# Shaping a nanobody against ribonuclease H

The starting design is a 123-residue nanobody with no settled position on its target, a ribonuclease H from Fusobacteriales (possibly one domain of the protein). Every structure and every verdict on binding here comes from calculation, with no experiment behind it.

Target sequence: MEEILIYTDGACANNQSKNNRGGYGAILIYKGKEKEIYGGYRNTTNNRMELKAVIEALKSLKRKDIPVKIFSDSAYVVNGITIWINGWIAKGSAKKNPDLWLELYNLKKSFKNISFHKVKGHNGDEYNEIADKLAVKGSDMYDLEEDVEDKNARF

Starting nanobody: QVQLQESGGGLVQAGGSLRLTCALSERNSSINRVGWFRQPPGKEREFVASLRWVVGIAHYTDSVKGRFTISRDNAENTLYLQMNSLKTEDTAVYYCAAEVPGLVDVFEYETYWGQGTQVTVSS

In silico complex, binder last:
């Protein structure tokens, strides 16, 4: 059975600073073909860009019936969607980044077979490096839009 | 719709160097990868080198590693192949190629080819 592999990464220089720059990157692999995705935002955080990378990669897929594996080096992303999410649903929202967690959860539910994994050794290192460079490229784009958080988003 | 035009081919003695240039017609194309292929006399077209357009990561076939370098300029519209320590077996028509995503499926690509430039390495 053929599957879609997705490697994601986020980057945010000066994560604690106002008017900082962040970027997200992903590489999607299916049947020997590859797709690169990247973009950037002003006034954002590392964790938001890590979430955005996954969200934008999943939004790019038109087919929801093909198995998908997401690889991320972000414990925040992986633990959030695999461990913490049910507690947040019961409470009504995630404590931080509720807008992006709501969006990711809804996207996850739309896929027939999707799983989330930590980045693996040597094989994962090359694709994770590509995703990292894409995130950096996204943060260096001209005329980045502001990352406007909806802190009131609820499940 | 990407047009590619190679230049820089010619006759060179073994051990010499040559730099191939590939001009791409449009800056705003969503290029995925670019690369160089070659067709030796009487043989099928074979992969030489590729470059991921956005991140600049290169790959090479084993026979050219350490001798050939793929790159592009800061203007982002020209692809190069620097060929050093040339051997007679490097004699071929060299083609540049660009991979652009198709309109229908995010994983479908169209490959656009240049017309080729002859490289002849004499002993």
């Amino acid at each position: 059975m053929e599957e879609i592999l997705i490697y994601t990464d986020g980057a945010c220089a000066n994560n604690q600073s106002k008017n900082n720059r962040g970027g997200y990157g992903a590489i999607l692999i299916y049947k020997g073909k590859e797709k690169e995705i990247y973009g950037g935002y002003r006034n954002t955080t590392n964790n938001r860009m890590e979430l955005k990378a996954v969200i934008e990669a999943l939004k790019s897929l038109k087919r929801k019936d093909i198995p998908v594996k997401i690889f991320s080096d972000s414990a925040y992303v992986v633990n959030g969607i695999t461990i913490w999410i049910n507690g947040w649903i019961a409470k009504g929202s995630a404590k931080k980044n509720p807008d992006l967690w709501l969006e990711l959860y809804n996207l996850k539910k739309s896929f027939k077979n999707i799983s989330f994994h930590k980045v693996k050794g040597h094989n994962g290192d090359e694709y994770n490096e590509i995703a990292d460079k894409l995130a950096v490229k996204g943060s260096d784009m001209y005329d980045l839009e502001e990352d406007v958080e909806d802190k009131n988003a609820r499940f | 719709q990407v047009q590619l035009q190679e230049s820089g081919g010619g006759l060179v003695q073994a051990g010499g160097s040559l730099r191939l240039t590939c001009a791409l017609s449009e800056r705003n194309s969503s290029i995925n990868r670019v690369g160089w292929f070659r067709q030796p006399p009487g043989k099928e077209r074979e992969f030489v080198a590729s470059l991921r357009w956005v991140v600049g990561i290169a790959h090479y076939t084993d026979s050219v590693k350490g001798r050939f370098t793929i790159s592009r300029d800061n203007a982002e519209n020209t692809l190069y192949l620097q060929m050093n320590s040339l051997k007679t077996e490097d004699t071929a028509v060299y083609y540049c190629a660009a991979e652009v995503p198709g309109l229908v499926d995010v994983f479908e690509y169209e490959t656009y080819w240049g017309q080729g430039t002859q490289v002849t390495v004499s002993s």

Residues are numbered sequentially along each chain, not by an antibody scheme. Substitutions are always in the nanobody, and each candidate is built from and compared with the template, the best design so far.

## CDR3 and CDR1

The first candidate combines V106I, F107L and Y109N in CDR3. Without a reliable starting pose, the old residues have no assignable partners. Predicted binding is improved, and this becomes the template. Ile106 lies along the target from Leu28 to Tyr30 and Lys33 to Lys35, while Leu107 meets target Tyr30, Arg63 and Ile66. Asn109 hydrogen bonds through its backbone to target Lys33, and also to the backbone of target Glu34. The loop seems to fit these strands better, though no single substitution can be credited.

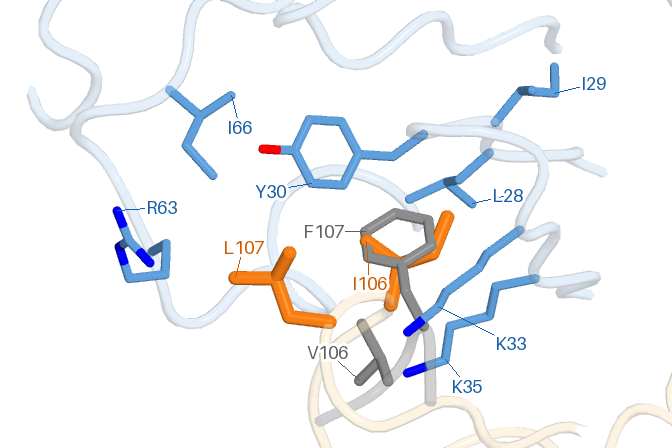
F107L and V106I near target Leu28, Tyr30, Lys33 and Arg63, with old side chains gray, new ones orange and target residues blue. In every panel, a dashed line is a polar contact in that particular model; some don't hold up in repeat predictions, and the text doesn't count them.

R33G removes a CDR1 arginine that forms a salt bridge with target Glu34 and a hydrogen bond to the backbone of target Gly32. The result is a large predicted loss, with no dependable pose. Glycine offers neither charge nor reach, so the arginine probably helps anchor the nanobody.

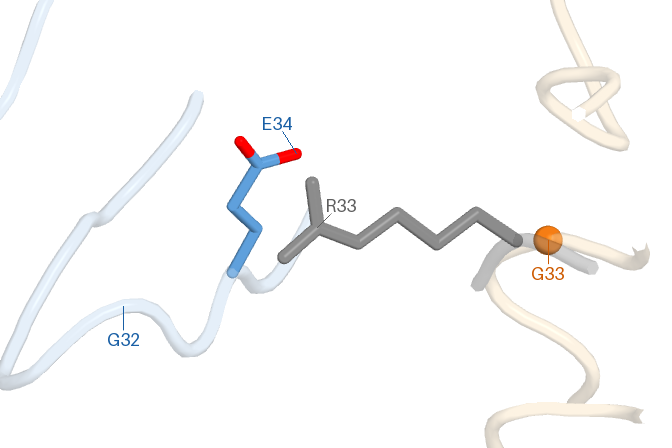
R33G beside target Gly32 and Glu34.

L103E replaces a CDR3 leucine that has no consistent partner. The predicted gain is large, and the substitution is carried forward. Glu103 forms a salt bridge with target Lys62, and Val104 settles against target Leu28, Tyr30 and Lys33, although Arg33 gives up some contacts. An acid plausibly suits this lysine-rich surface better than an idle hydrophobic group.

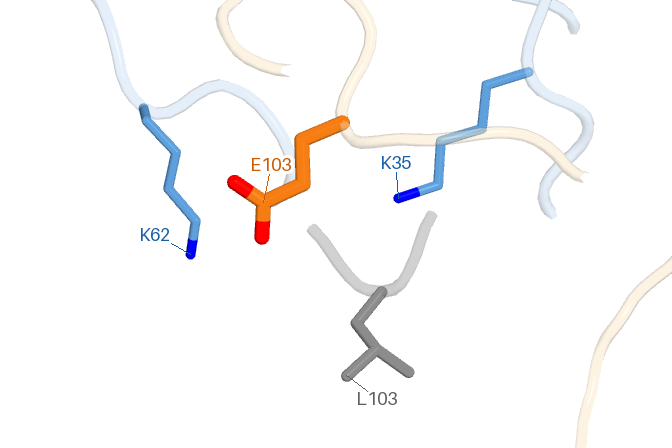
L103E with target Lys35 and Lys62, the old binder laid onto the new pose.

## The middle of CDR3

D105E lengthens an aspartate that rests against target Leu61, Lys62 and Arg63 and hydrogen bonds to the backbone of the latter two. Predicted binding is reduced. Glu105 touches only target Arg63, without those hydrogen bonds. Since the charge is the same, the extra methylene likely carries the carboxylate out of position.

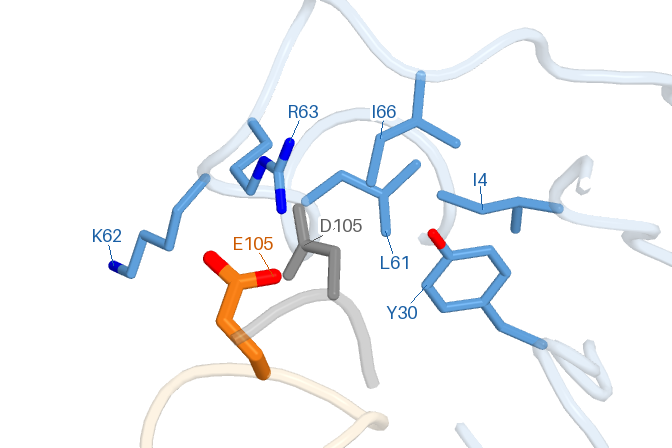
D105E beside target Leu61, Lys62 and Arg63.

L107F restores the original phenylalanine where the template's leucine makes a backbone hydrogen bond to target Lys33. This gives a predicted loss. The ring reaches target Ile4, Tyr30 and Leu61, but the pose moves and Glu103 parts from target Lys62. In this version of the loop, accommodating the ring may cost more than its contacts return.

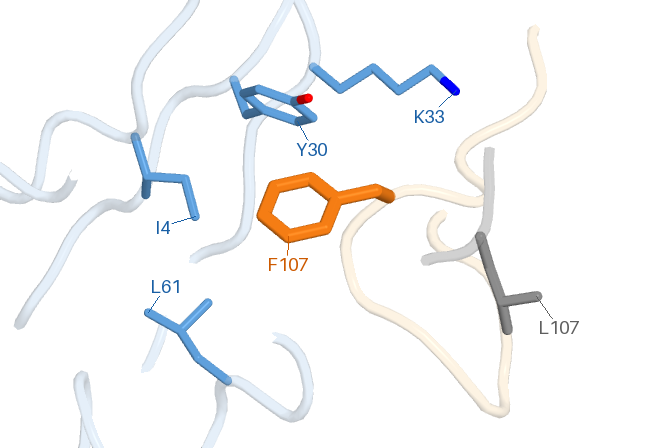
L107F among target Ile4, Tyr30, Lys33 and Leu61.

G102D adds an acid at a CDR3 glycine that only grazes target Lys35. Predicted binding is sharply reduced. Asp102 also just brushes that lysine, while Glu103 loses target Lys62 and Val104 loses target Leu28. The loop may need a backbone shape that glycine adopts most easily.

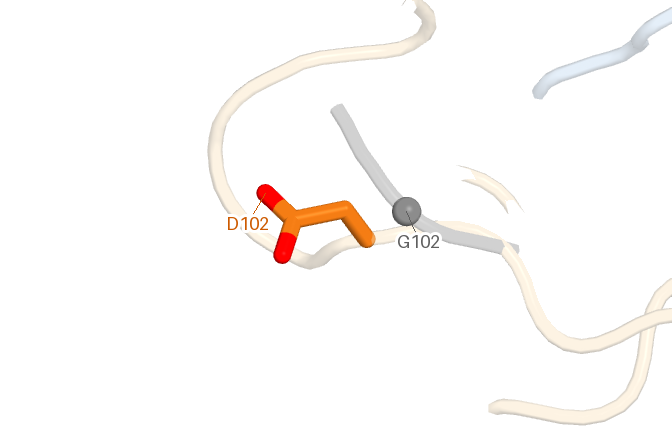
Close-up of G102D, with no target residue near enough to draw.

N109H puts a ring in place of an asparagine lying against target Lys33. The candidate shows a predicted loss. His109 keeps that contact, so nothing local explains the result, but the links from Glu103 to target Lys62 and from Val104 to target Leu28 again disappear.

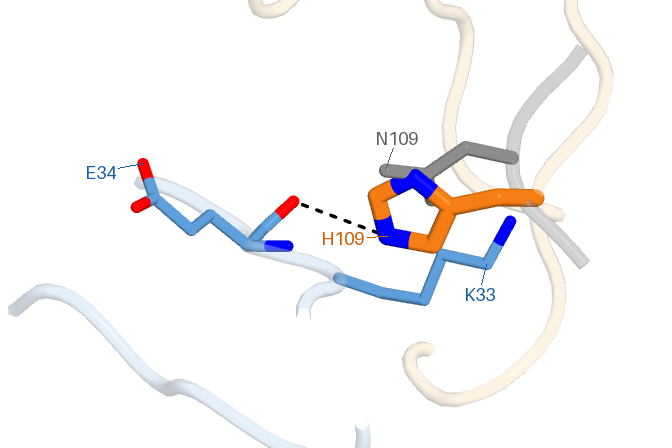
N109H next to target Lys33 and Glu34.

## CDR1 and the CDR3 turn

R33G is tried on the current template, where the arginine's remaining interaction is its salt bridge with target Glu34. A large predicted loss follows, and the pose becomes uncertain. Even the revised CDR3 apparently cannot make up for this arginine.

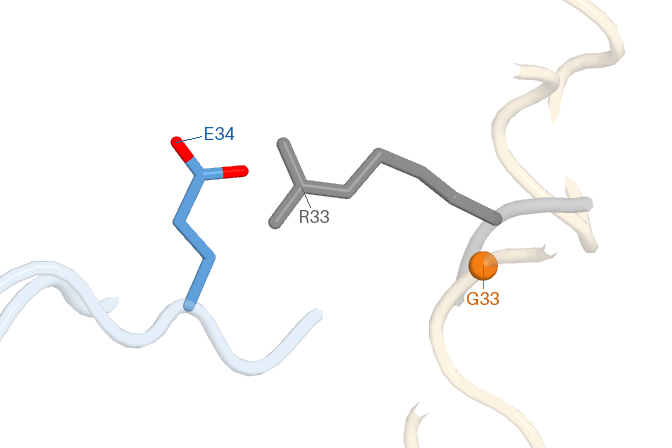
R33G opposite target Glu34.

G102Q places a neutral, polar side chain at the glycine that skims target Lys35. Predicted binding is greatly reduced. Gln102 finds no lasting partner, and Glu103 and Val104 lose the same contacts as with Asp102. Because charged and neutral replacements both fare badly, the likelier problem is having a side chain here at all.

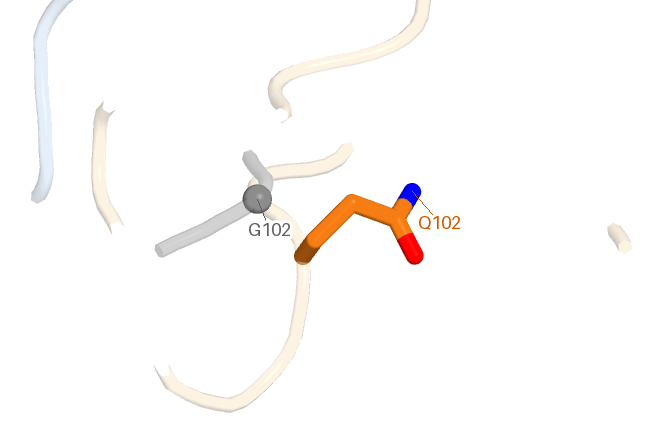
Close-up of G102Q, with no target residue within drawing range.

D105Y exchanges the aspartate that holds the backbone of target Lys62 and Arg63 for an aromatic residue. The predicted loss is large. Tyr105 makes no stable contact, the nanobody shifts, and the Glu103 salt bridge breaks. Together with D105E, this suggests that the target loop selects for both short reach and a hydrogen-bond acceptor.

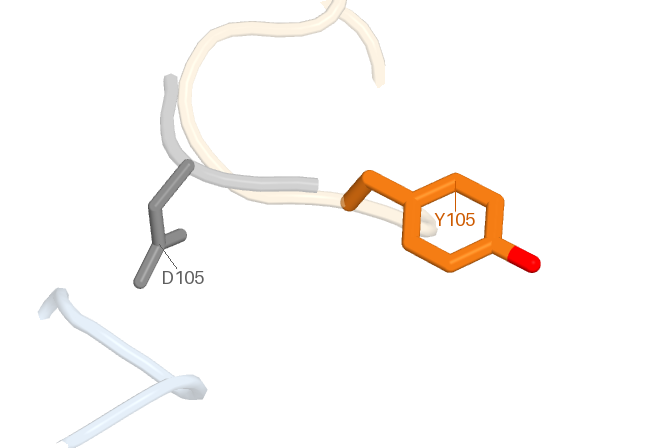
D105Y with the old binder laid onto the new pose and no target residue close enough to show.

## CDR2 and its neighbouring loops

The next candidate carries R52F and V54T in CDR2, with E108I in CDR3. Arg52 forms salt bridges with target Glu34 and Glu36 and leans on target Ile130. Val54 sits against target Tyr38, Leu134 and Lys137, while Glu108 hardly reaches target Lys33. Predicted binding is heavily reduced, and no clear pose emerges. Removing the positive charge and making a packed valine polar are both plausible causes, but the three effects cannot be separated.

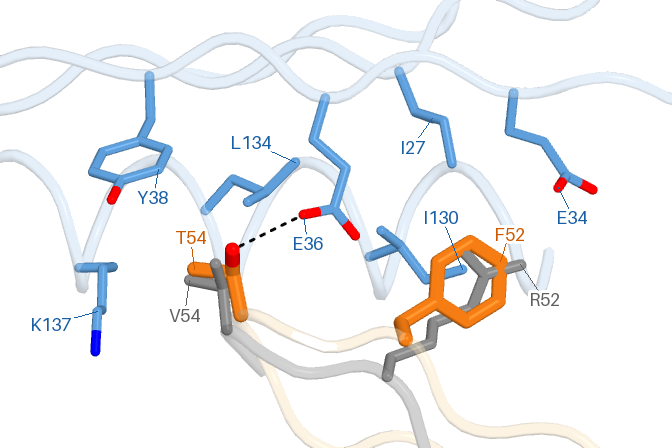
R52F and V54T facing target Glu34, Glu36, Tyr38, Ile130, Leu134 and Lys137.

V55H changes a CDR2 valine nestled against Lys133 and Leu134 on a target helix. It brings a large predicted loss, and the nanobody can no longer be placed reliably. Histidine is bigger and more polar, probably a poor match for leucine and the hydrocarbon stem of lysine.

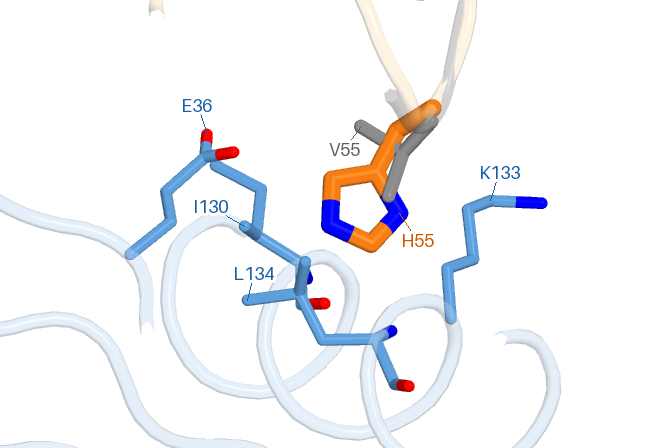
V55H near target Lys133 and Leu134, the variant laid onto the earlier design's pose.

P101L replaces a CDR3 proline in only glancing contact with target Glu34 and Lys35. Here predicted binding is strongly reduced, with no trustworthy pose. Such light contacts do not explain the result; proline may instead hold the loop in shape by restricting its backbone.

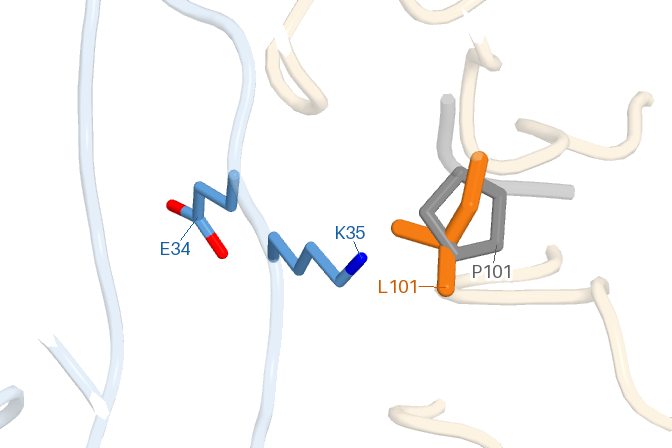
P101L beside target Glu34 and Lys35.

R52K, V104I and D105G arrive together. Arg52 pairs with target Glu34 and Glu36, Val104 contacts target Leu28, Tyr30 and Lys33, and Asp105 bonds to the backbone of target Lys62 and Arg63. The outcome is a large predicted loss and an unresolved pose. Losing Asp105 would fit the earlier results, but the other substitutions may contribute: lysine keeps arginine's charge without its broad hydrogen-bonding head, and isoleucine adds bulk.

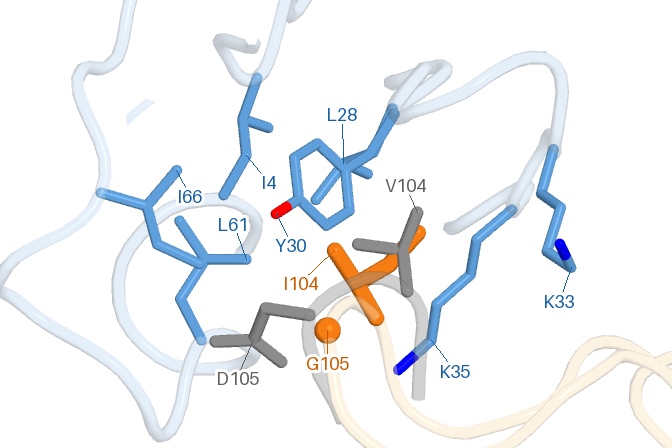
V104I and D105G near target Leu28, Tyr30, Lys33 and Leu61.

## Around target Lys33 to Glu36

N32L replaces a CDR1 asparagine that hydrogen bonds to the backbone of target Glu34. Predicted binding is improved, making this the new template. Leu32 lies against target Glu34 and Glu36, and Glu103 switches its salt bridge to target Lys35 while still touching Lys62. Leucine may cover the hydrocarbon portions of the glutamates well enough to outweigh the lost hydrogen bond.

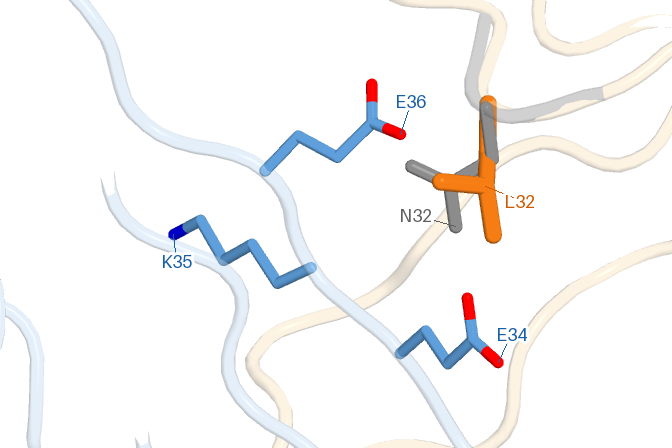
N32L alongside target Glu34, Lys35 and Glu36.

V104D, L107F and E110S all alter CDR3. In this template Val104 contacts target Leu28, Lys33 and Glu34, Leu107 scarcely meets target Lys33, and Glu110 has no regular partner. Predicted binding is essentially unchanged, so the template stays. Asp104 and Ser110 make no steady contacts and the Glu103 salt bridge is lost, but Phe107 spreads over target Leu28, Tyr30, Lys33 and Lys35. The ring may take over the patch that valine vacates, which would make its value depend on its neighbours.

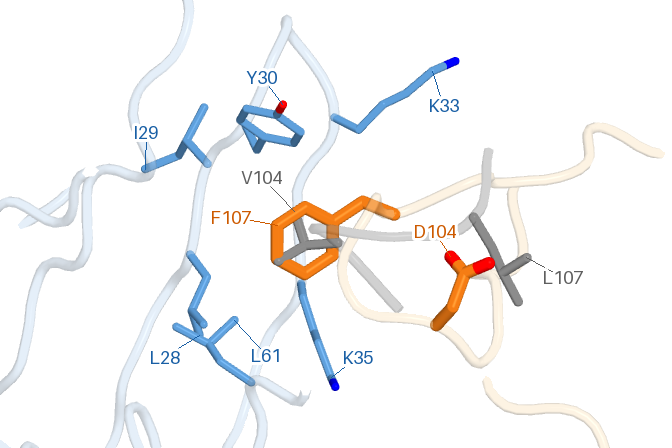
L107F and V104D near target Leu28, Tyr30, Lys33 and Lys35, the old binder laid onto the new pose.

L32I swaps the leucine resting on target Glu34 and Glu36 for its isomer. A large predicted loss results. Ile32 reaches only target Glu34, the pose shifts, Glu103 loses its salt bridge, and Val104 leaves target Leu28 and Lys33. Asparagine and leucine both branch farther from the backbone than isoleucine, so shape seems to matter more than hydrophobicity alone.

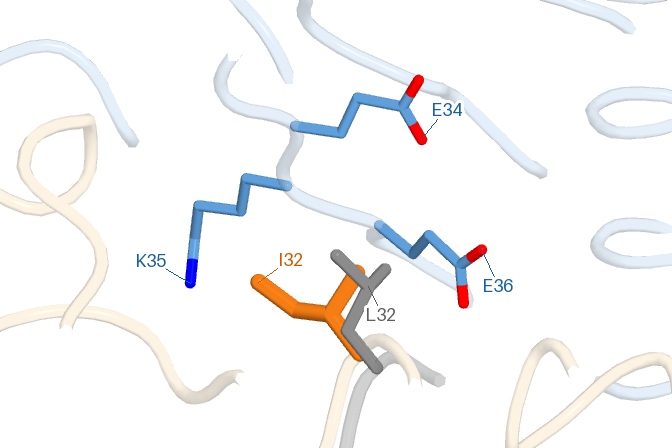
L32I against target Glu34, Lys35 and Glu36.

Another candidate combines R52H, V55E and E108W. Arg52 bridges target Glu34 and Glu36, Val55 contacts target Lys133 and Leu134, and Glu108 has no persistent partner. Predicted binding is severely reduced, leaving no credible pose. Histidine is shorter than arginine and mostly uncharged, and glutamate puts charge on a hydrophobic contact. Either could be responsible, and a role for the tryptophan cannot be excluded.

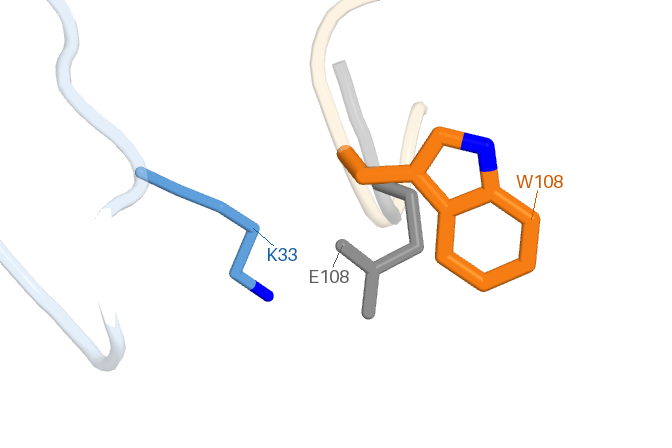
E108W near target Lys33, the variant laid onto the earlier design's pose.

## What this target wants

The best design carries N32L, L103E, V106I, F107L and Y109N. It shows a large predicted gain over the start, although its modelled interface is only moderately certain.

Final nanobody: QVQLQESGGGLVQAGGSLRLTCALSERNSSILRVGWFRQPPGKEREFVASLRWVVGIAHYTDSVKGRFTISRDNAENTLYLQMNSLKTEDTAVYYCAAEVPGEVDILENETYWGQGTQVTVSS

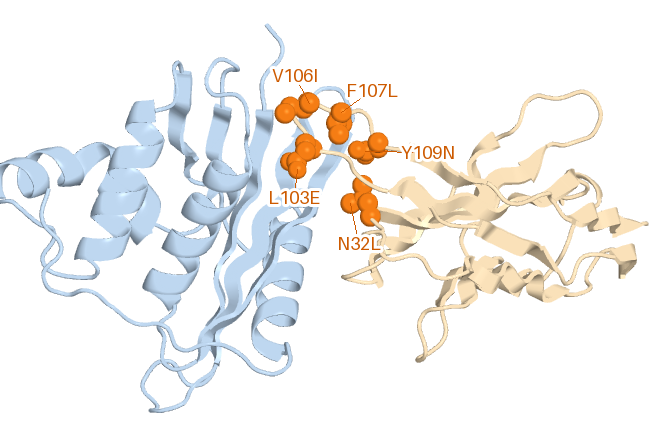
The whole final complex, with the target pale blue, the nanobody pale orange and side chains that differ from the start as orange spheres.

The predictions favor positive charge facing target Glu34 and Glu36, supplied by Arg33 and Arg52, with Leu32 lying alongside. Arg33 has direct support, whereas Arg52 is only ever changed in combination. On the target's basic side, they favor an acid at nanobody position 103, near target Lys35 and Lys62, and specifically aspartate at 105 for the backbone of target Lys62 and Arg63.

Compact hydrophobic residues complete the modelled interface: Val54 and Val55 against the target helix around Leu134, and Val104 over target Leu28, a patch that Phe107 may be able to cover instead. Asn109 is preferred to histidine beside target Lys33, and Pro101 and Gly102 appear worth keeping for loop shape despite their minimal contact.

The predictions argue against removing Arg33, using isoleucine at 32, putting a bulky polar residue at 55, adding a side chain at 102 or enlarging Asp105. They also warn against assuming that a conservative substitution is harmless, since a small change in reach or branching can disturb contacts elsewhere on the interface.